# Mutating a minibinder against a charged bacterial protein surface

Charged surfaces are awkward to bind. Their side chains are comfortable in water, and a binder that covers them must replace the interactions it takes away. The site here, on a transmembrane protein from Pseudomonadota (possibly just one domain of it), posed that problem, with arginines, lysines and aspartates scattered among small hydrophobic patches.

Target sequence: MTAGVDWAQPWFVPWAGPGRLAEAALAAGRSTAEALAAAGPAPVRFVPQEALPAGTPYERFVHETGCCPVRPGLHDFFNGIVWLGLPRTKRRLNQLQAQQIAAHGVGGARGPVRDAITVLDENGALLQAPPPLWDALLARDWRRLFVELRPRWAQARLLVVGHALLEKLAAPRKDLTAHVWREPCPAAEPAQADAWLAGRCTAQALAAKPFTPLPVLGVPGWWAPNENFSFYDDSLVFRPRRGP

Starting minibinder: MDILFEEFLEEKELLREYFTNFESFKDYVRNYYYFDDDDDDGSFFHRFSDSDIMKLFKEIFKNR

A model of the two together, with the target as the first chain:
């Protein structure tokens, strides 16, 4: 059930096309897997969770069968929505996961590539922004980023692509933080960003931990409390860079 | 307990106002350590178990 999703919220607007179609199918009594299948083309077939054999690694199953197991609930709903909006990227991440599993086995500690894929897939975001905003972000100079440079956000766009972060944003919490891909996105719209991001997702690039934090509810226009600039005094959320 | 957990204990009153449940607190703690430059060795998601974070949560949120 998607009762907590307001498709007019800025973080949901880019996903509203497939999101509203899937939501309508859910309201008509379809399963989550059926609703996602009805919402548009994807490079995987959405199937009930029961199709995943016990003990089979999820990412290997998706890679080998082309089937994406789907449970009820917002988590798998948003994972499917991201599959619909970023098909090339999601396929690439799945291929890399399967390659890492084949190379290093199923159990034990994950390597840096698998960890980075999890970060991107669950909490990732892409930022299209002028260089002064990027400089402030990388310095974690939050008041410069969100207050001093606030008018520059008219020339910027943040696209949340992590399905777990989208799920959490259905009930926003001040501390919610995106792991922003550390290169400027040329066009932070799903269809335009997909090919670019898929091309950037190599094992080598992901192993370098290519992310920088951004507390998403600090973005101008995203959450009404940030119109009072004391919002940014919160050092638990807006943490400066740690020194060496 | 890890020296980094001592920082959370020092902010106990603010954390109590900020978080109301274990899952949101756990999410915050794991994000905190992910962006610490000292913790990027490729195993950061598993550095602290849920049990470790639960002990911290109980200490911070215990009844007075």
């Amino acid at each position: 059930m998607t009762a907590g999703v307001d498709w007019a919220q800025p973080w949901f607007v880019p996903w509203a096309g497939p999101g509203r179609l899937a939501e309508a199918a859910l309201a008509a009594g379809r399963s989550t897997a059926e609703a996602l299948a009805a919402a548009g083309p994807a490079p995987v077939r959405f199937v009930p969770q029961e199709a995943l054999p016990a003990g089979t690694p999820y990412e290997r199953f998706v890679h080998e069968t082309g089937c994406c197991p789907v449970r009820p609930g917002l988590h798998d709903f948003f994972n499917g929505i991201v599959w619909l909006g970023l098909p090339r990227t999601k396929r690439r991440l799945n291929q890399l996961q399967a390659q890492q599993i084949a190379a290093h086995g199923v159990g034990g500690a994950r390597g840096p590539v698998r960890d980075a894929i999890t970060v991107l897939d669950e909490n990732g975001a892409l930022l299209q922004a002028p260089p002064p905003l990027w400089d402030a972000l990388l310095a974690r100079d939050w008041r410069r980023l969100f207050v001093e440079l606030r008018p520059r956000w008219a020339q910027a766009r943040l696209l949340v692509v992590g399905h777990a972060l989208l799920e959490k944003l259905a009930a926003p919490r001040k501390d919610l933080t995106a792991h922003v891909w550390r290169e400027p996105c040329p066009a932070a719209e799903p269809a335009q960003a997909d090919a670019w991001l898929a091309g950037r997702c190599t094992a080598q690039a992901l192993a370098a931990k290519p992310f920088t934090p951004l507390p998403v509810l600090g973005v101008p226009g995203w959450w009404a409390p940030n119109e009072n600039f004391s919002f940014y005094d919160d050092s638990l959320v807006f943490r400066p860079r740690r020194g060496p | 307990m890890d020296i980094l957990f001592e920082e959370f204990l020092e902010e106990k009153e603010l954390l109590r106002e900020y978080f109301t449940n274990f899952e949101s607190f756990k999410d915050y703690v794991r994000n905190y350590y992910y962006f610490d430059d000292d913790d990027d060795d490729g195993s950061f998601f598993h550095r602290f178990s849920d049990s470790d974070i639960m002990k911290l949560f109980k200490e911070i949120f215990k009844n007075r």

All structures and binding outcomes here were computed, not measured in a laboratory. Each design was made from, and compared with, the best so far, called the incumbent. Residues numbered up to 64 belong to the binder, and those above 100 to the target.

## Tyr34 to Gln, Phe45 to Ile

Mutating Tyr34 to Gln and Phe45 to Ile left predicted binding about the same. Tyr34, in the binder's second helix, had touched the target's Val119, His179, Lys209 and Phe211, while Phe45, in a loop, lay against Asp115, Thr118 and Val119. The variant could not be placed reliably, so the tie remained unexplained.

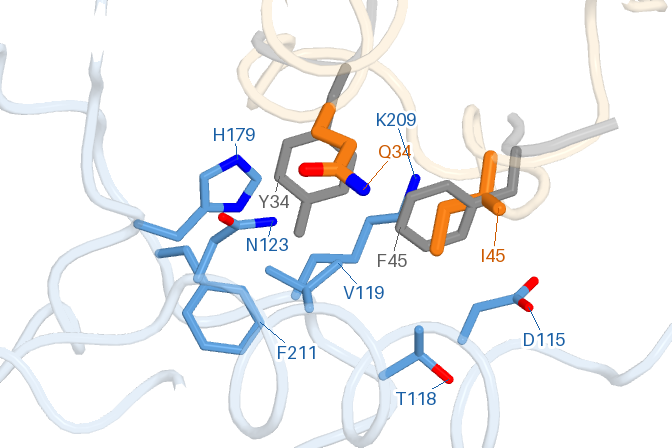
Tyr34 to Gln and Phe45 to Ile near the target's Val119 and His179, with old side chains gray, new ones orange and target residues blue. Here and below, any dashes link polar atoms that lie close in one sampled model; the text follows the consensus of the predictions, so the two can differ.

## Tyr28 to Trp, Phe44 to Ile

With Tyr28 changed to Trp and Phe44 to Ile, the modelled interface was no better or worse. In the second helix, Trp28 kept the hydrogen bond to the target's Leu236 backbone and exchanged contact with Asp175 for Arg239. Ile44 lost the loop's contacts with Asp115 and Val119, while Glu11 gained a salt bridge to Arg239. Gains and losses may have cancelled.

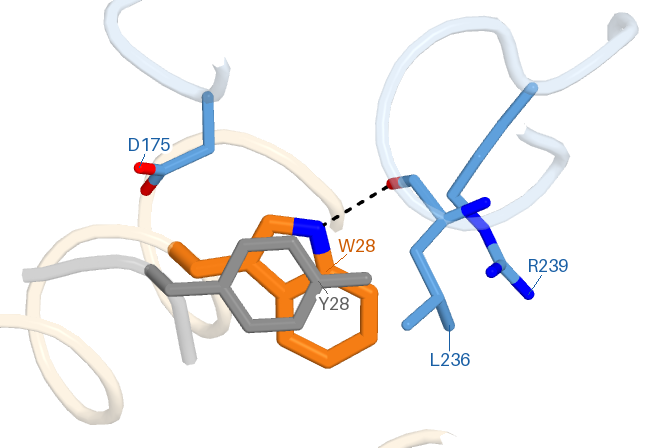
Tyr28 to Trp beside the target's Asp175, Leu236 and Arg239.

## Leu14 to Phe, Tyr18 to Met, Phe44 to Leu

Changing Leu14 to Phe, Tyr18 to Met and Phe44 to Leu weakened predicted binding. In the first helix, Leu14 had rested on the target's Leu236, and Tyr18 had touched Lys174 and Val237 and hydrogen-bonded to the Asp175 backbone. The new arrangement was uncertain, but methionine offers neither a flat ring nor a hydroxyl.

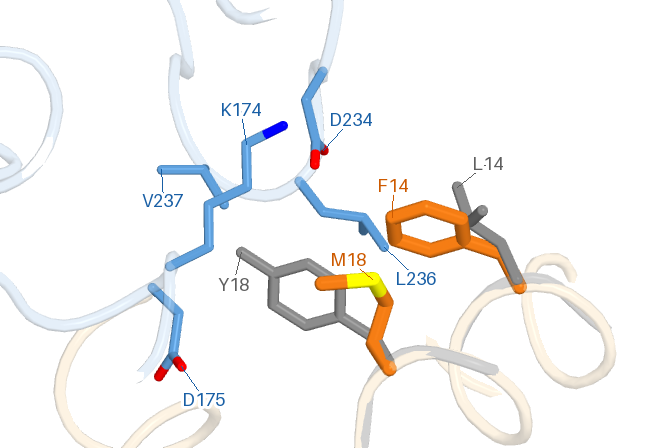
Tyr18 to Met and Leu14 to Phe, overlaid on the earlier pose near the target's Asp175 and Leu236.

## Tyr18 to Trp, Phe35 to Ile

The design with Tyr18 to Trp and Phe35 to Ile was expected to be a weaker binder. Phe35, in the second helix, had covered the target's Thr177, His179 and Pro213. Tryptophan might have been too bulky at 18, or branched isoleucine awkward at 35; no trustworthy structure emerged to decide.

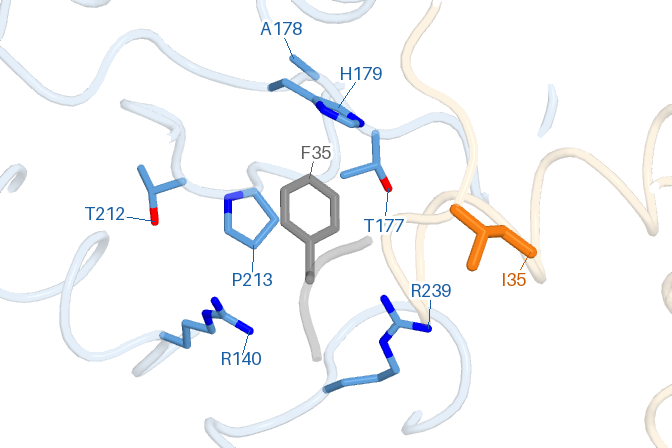
Phe35 to Ile, overlaid on the earlier pose near the target's Thr177, His179 and Pro213.

## Tyr34 to Met, Phe35 to Gln, Asp37 to Tyr

Predicted binding held level for Tyr34 to Met, Phe35 to Gln and Asp37 to Tyr. Met34 still reached the target's Val119 and His179, and Gln35 retained Pro213 and a backbone hydrogen bond to Arg140. Tyr37, at a previously idle loop position, met Lys209, and Asp36 paired with Arg242, perhaps compensating for the lost rings.

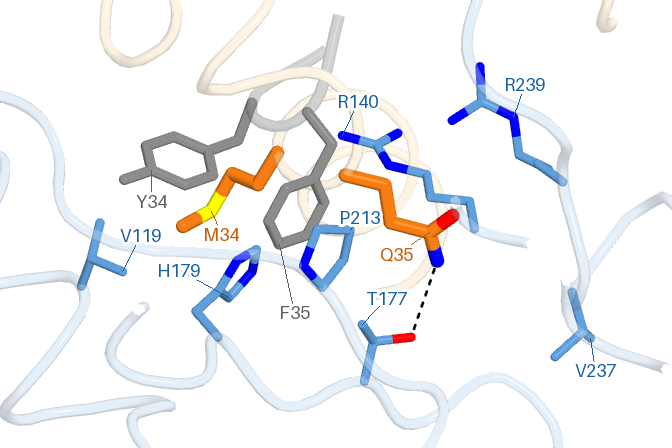
Phe35 to Gln and Tyr34 to Met near the target's Val119, Arg140 and Pro213.

## Phe35 to Leu, Asp37 to His, Phe45 to Trp

Phe35 to Leu, Asp37 to His and Phe45 to Trp made little difference to the modelled interface. Leu35 reproduced the phenylalanine's contacts, suggesting that aromaticity was dispensable there. His37 added a backbone hydrogen bond to the target's Lys209, but Trp45, despite its size, kept only Val119.

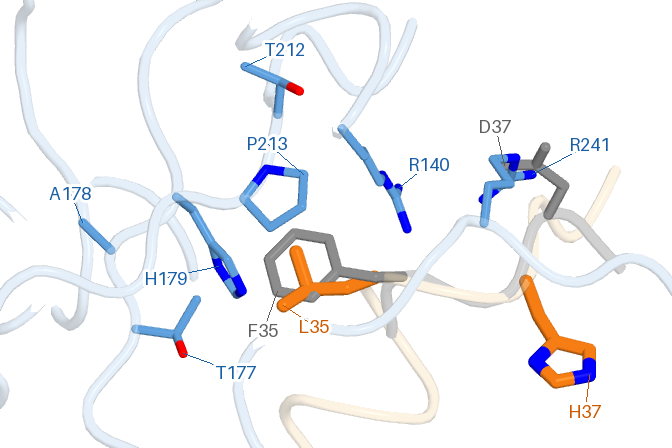
Phe35 to Leu and Asp37 to His near the target's Thr177, His179 and Pro213.

## Tyr32 to Phe, Phe35 to Ile

The modelled interface deteriorated with Tyr32 to Phe and Phe35 to Ile. Tyr32, in the second helix, had leaned on the target's Arg239. Removing its hydroxyl may have made it a poorer neighbour for that charge, though the mutations were not separated and the pose was doubtful.

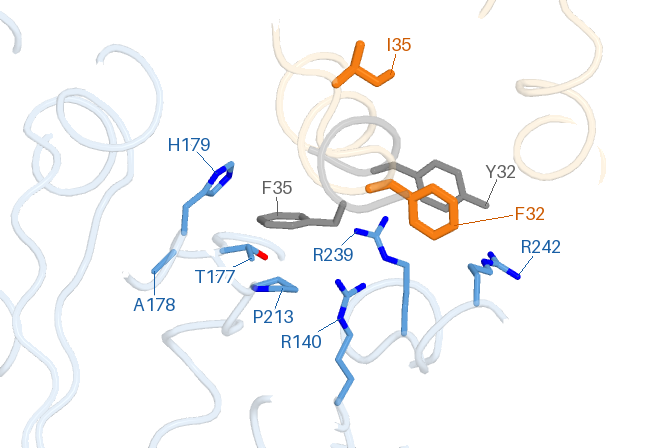
Phe35 to Ile and Tyr32 to Phe, overlaid on the earlier pose near the target's Pro213 and Arg239.

## Leu15 to Glu, Tyr28 to His, Phe35 to Tyr

Combining Leu15 to Glu, Tyr28 to His and Phe35 to Tyr gave weaker predicted binding. Leu15, in the first helix, and Tyr28 had both contacted the target's Leu236. Making them more polar plausibly spoiled that hydrophobic cluster, although the variant's placement was unreliable.

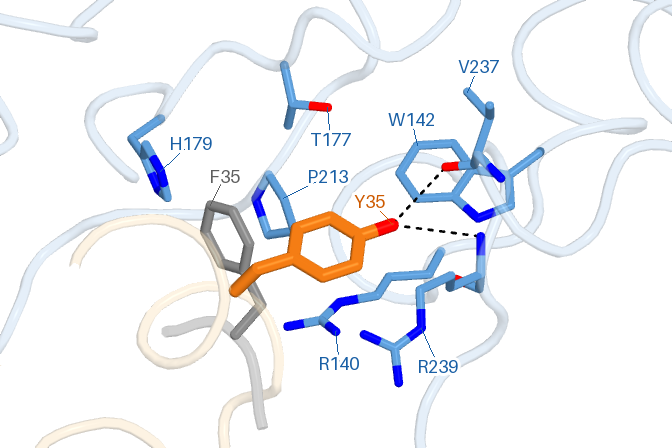
Phe35 to Tyr near the target's Arg140, Thr177 and Pro213.

## Phe35 to Ile, Asp37 to Asn

For Phe35 to Ile with Asp37 to Asn, predicted binding was essentially unchanged. Asp37 had no lasting partner to lose, and the new contacts could not be established. The tie cautioned against blaming Ile35 alone for the earlier setbacks.

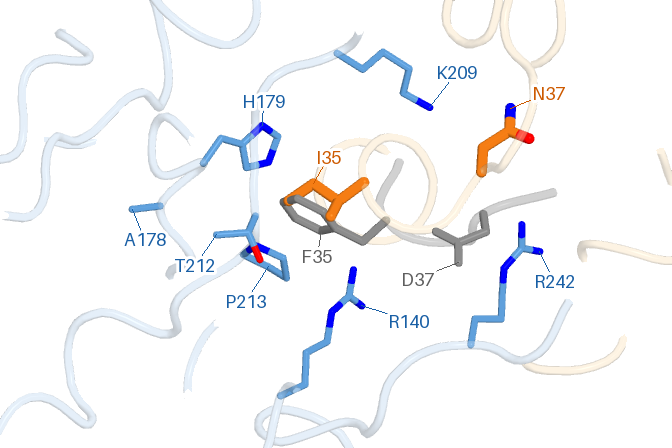
Phe35 to Ile and Asp37 to Asn near the target's Arg140, Lys209 and Pro213.

## Tyr18 to Met, Tyr28 to Asn

Replacing Tyr18 with Met and Tyr28 with Asn produced a design expected to bind more weakly. The tyrosines had hydrogen-bonded to the target's backbone at Asp175 and Leu236, respectively. With no dependable structure, lost ring surface and lost hydrogen bonds both remained possible causes.

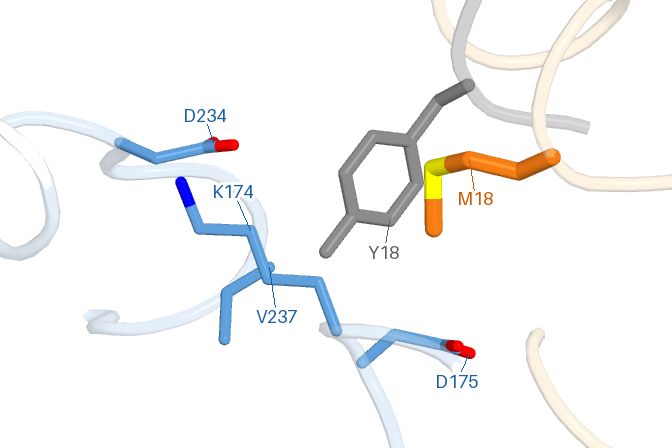
Tyr18 to Met beside the target's Lys174, Asp175 and Val237.

## Gly42 to Ala, Phe45 to Tyr

Gly42 to Ala and Phe45 to Tyr strengthened predicted binding, and this design became the incumbent. Tyr45 gave up contact with the target's Asp115, kept Thr118 and Val119, and added a hydrogen bond to Asn123, a natural role for a hydroxyl at a hydrophobic patch's edge. Position 42 only grazed the target before and after, but alanine may have helped by stiffening the loop.

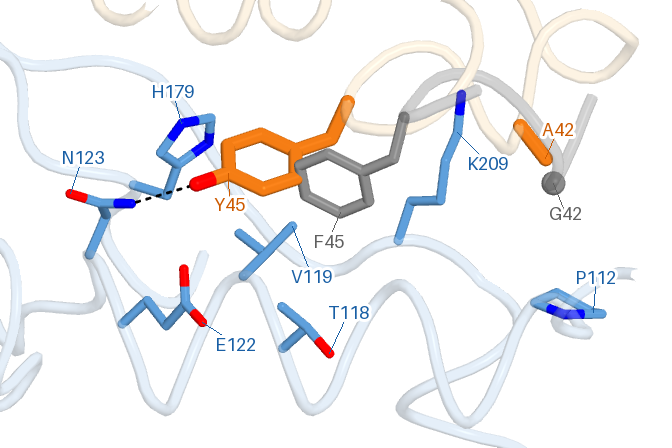
Phe45 to Tyr and Gly42 to Ala near the target's Thr118, Val119 and Asn123.

## Tyr28 to Ile, Asp36 to Pro, Asp37 to Val

With Tyr28 to Ile, Asp36 to Pro and Asp37 to Val, predicted binding was far weaker. Tyr28 had engaged the target's Asp175 and Leu236, and Asp36 had lain against Arg242. No convincing pose resulted. Losing the ring, removing acids near arginines or constraining the loop with proline could each have contributed.

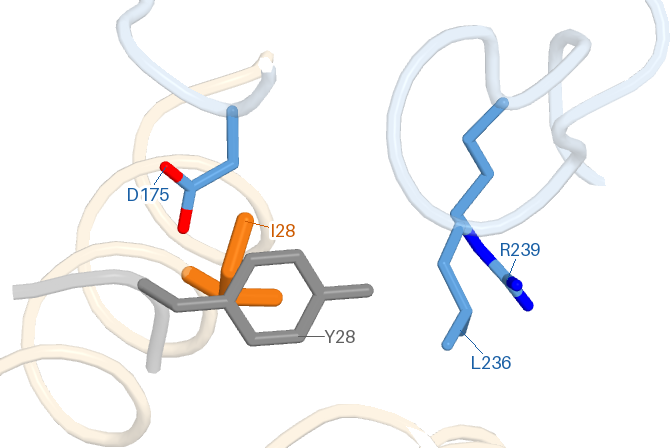
Tyr28 to Ile beside the target's Asp175, Leu236 and Arg239.

## Leu15 to Phe, Asp27 to Leu

Leu15 to Phe together with Asp27 to Leu made the modelled interface deteriorate. Asp27, in the second helix, had formed salt bridges with the target's Lys168 and Arg173, despite the like charge of nearby Asp175. Leu27 held nothing consistently, and the binder docked differently, with Phe15 meeting Arg239 instead of Leu236. The bridges may have helped orient the binder.

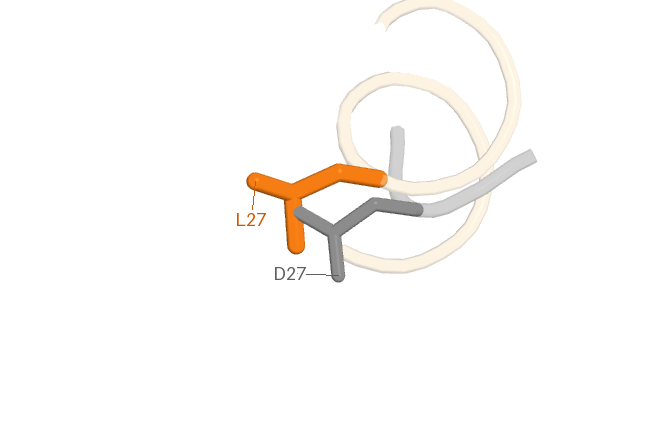
Asp27 to Leu, with the old binder overlaid on the new pose and no target residue near enough to draw.

## Tyr18 to Lys, His46 to Asn

The design carrying Tyr18 to Lys and His46 to Asn was expected to be a much weaker binder. Tyr18 had contacted the target's Asp175, Leu236 and Val237, and His46, in the loop, had touched Thr118. The new geometry was unresolved, but lysine's charge would probably suit that partly hydrophobic spot poorly, especially beside Lys174.

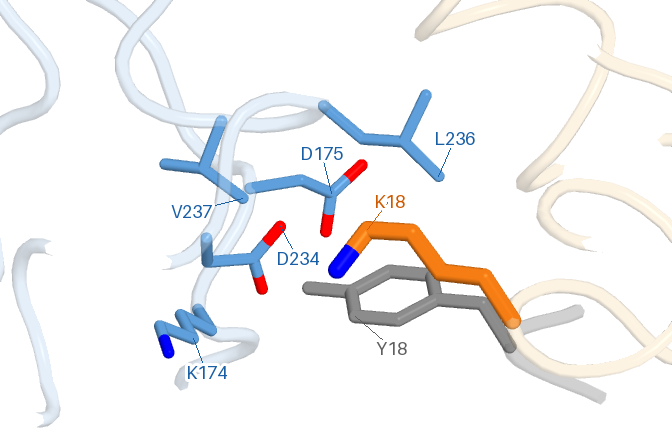
Tyr18 to Lys near the target's Lys174, Asp175, Leu236 and Val237.

## Phe35 to Glu, His46 to Phe

The modelled interface improved with Phe35 to Glu and His46 to Phe, giving a new incumbent. As the binder shifted, Glu35 left the old patch for a salt bridge with the target's Arg241 and a hydrogen bond to the Arg242 backbone. Phe46 touched Asp115 as well as Thr118. Tyr33 gained Arg140, Trp142 and Thr177, while Tyr34 lost Val119, His179 and Phe211. Charge matching was a plausible contributor, though neither mutation was tested alone.

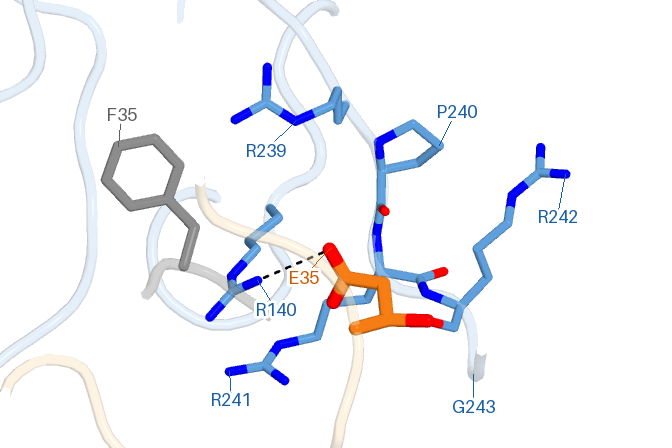
Phe35 to Glu near the target's Arg241 and Arg242, with the old binder overlaid on the new pose.

## Tyr18 to Phe, Tyr33 to Phe, Asp37 to Glu

Predicted binding was stronger after Tyr18 to Phe, Tyr33 to Phe and Asp37 to Glu, and all three were kept. Phe18 gave up the hydrogen bond to the target's Asp175 but lay against Leu236 and Val237. Phe33, in the second helix, surrendered tyrosine's extensive contacts and merely brushed Arg242. Glu37, one carbon longer than the idle aspartate, formed salt bridges with Arg140 and Arg241. The binder shifted again, and Ser24 gained hydrogen bonds to Arg173 and Asp175. These polar gains may have outweighed the losses.

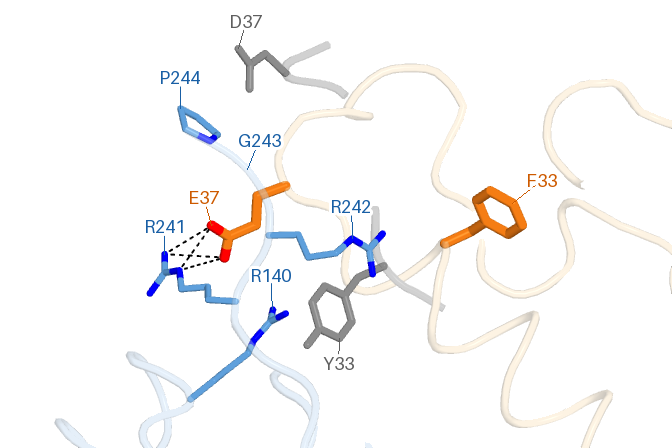
Tyr33 to Phe and Asp37 to Glu near the target's Arg140, Arg241 and Arg242, with the old binder overlaid on the new pose.

## What the target wanted

That last design was the best overall, with a confidently modelled interface and far stronger predicted binding than the start. It carried Phe18, Phe33, Glu35, Glu37, Ala42, Tyr45 and Phe46.

Final minibinder: MDILFEEFLEEKELLREFFTNFESFKDYVRNYFYEDEDDDDASFYFRFSDSDIMKLFKEIFKNR

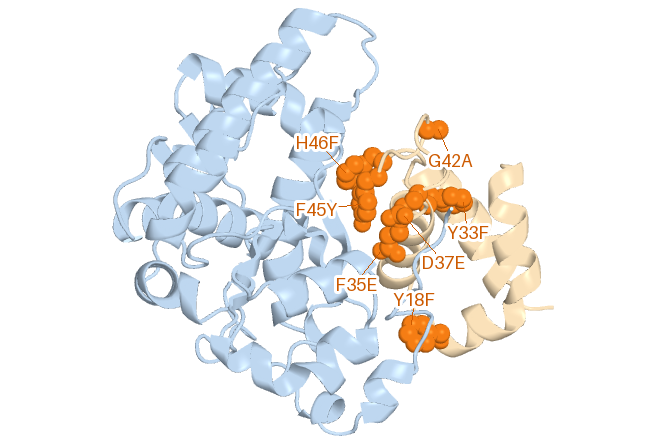
The final complex, with the target pale blue, the binder pale orange and mutated side chains as orange spheres.

The predictions favored acids facing the target's basic residues: Asp27 with Lys168 and Arg173, Glu35 now with Arg239, Asp36 with Arg242, and Glu37 with Arg140 and Arg241. Ser24 and Asn31 added hydrogen bonds, the latter to His179.

They also favored hydrophobic cover for the target's Leu236, supplied by Leu14, Phe18 and Tyr28. A six-membered ring appeared to suit position 18, and an aromatic large enough to reach, Tyr or Trp, position 28. Tyr34 returned to Val119 and His179, while the loop's Phe44, Tyr45 and Phe46 lined the surface from Arg110 to Val119. Tyr45 no longer bonded to Asn123, so that contact seemed optional.

Because mutations always came in groups, the warnings are inferences. The predictions argued against Met, Trp or Lys at binder position 18, smaller side chains at 28, and hydrophobic replacements for the acids at 27 and 36.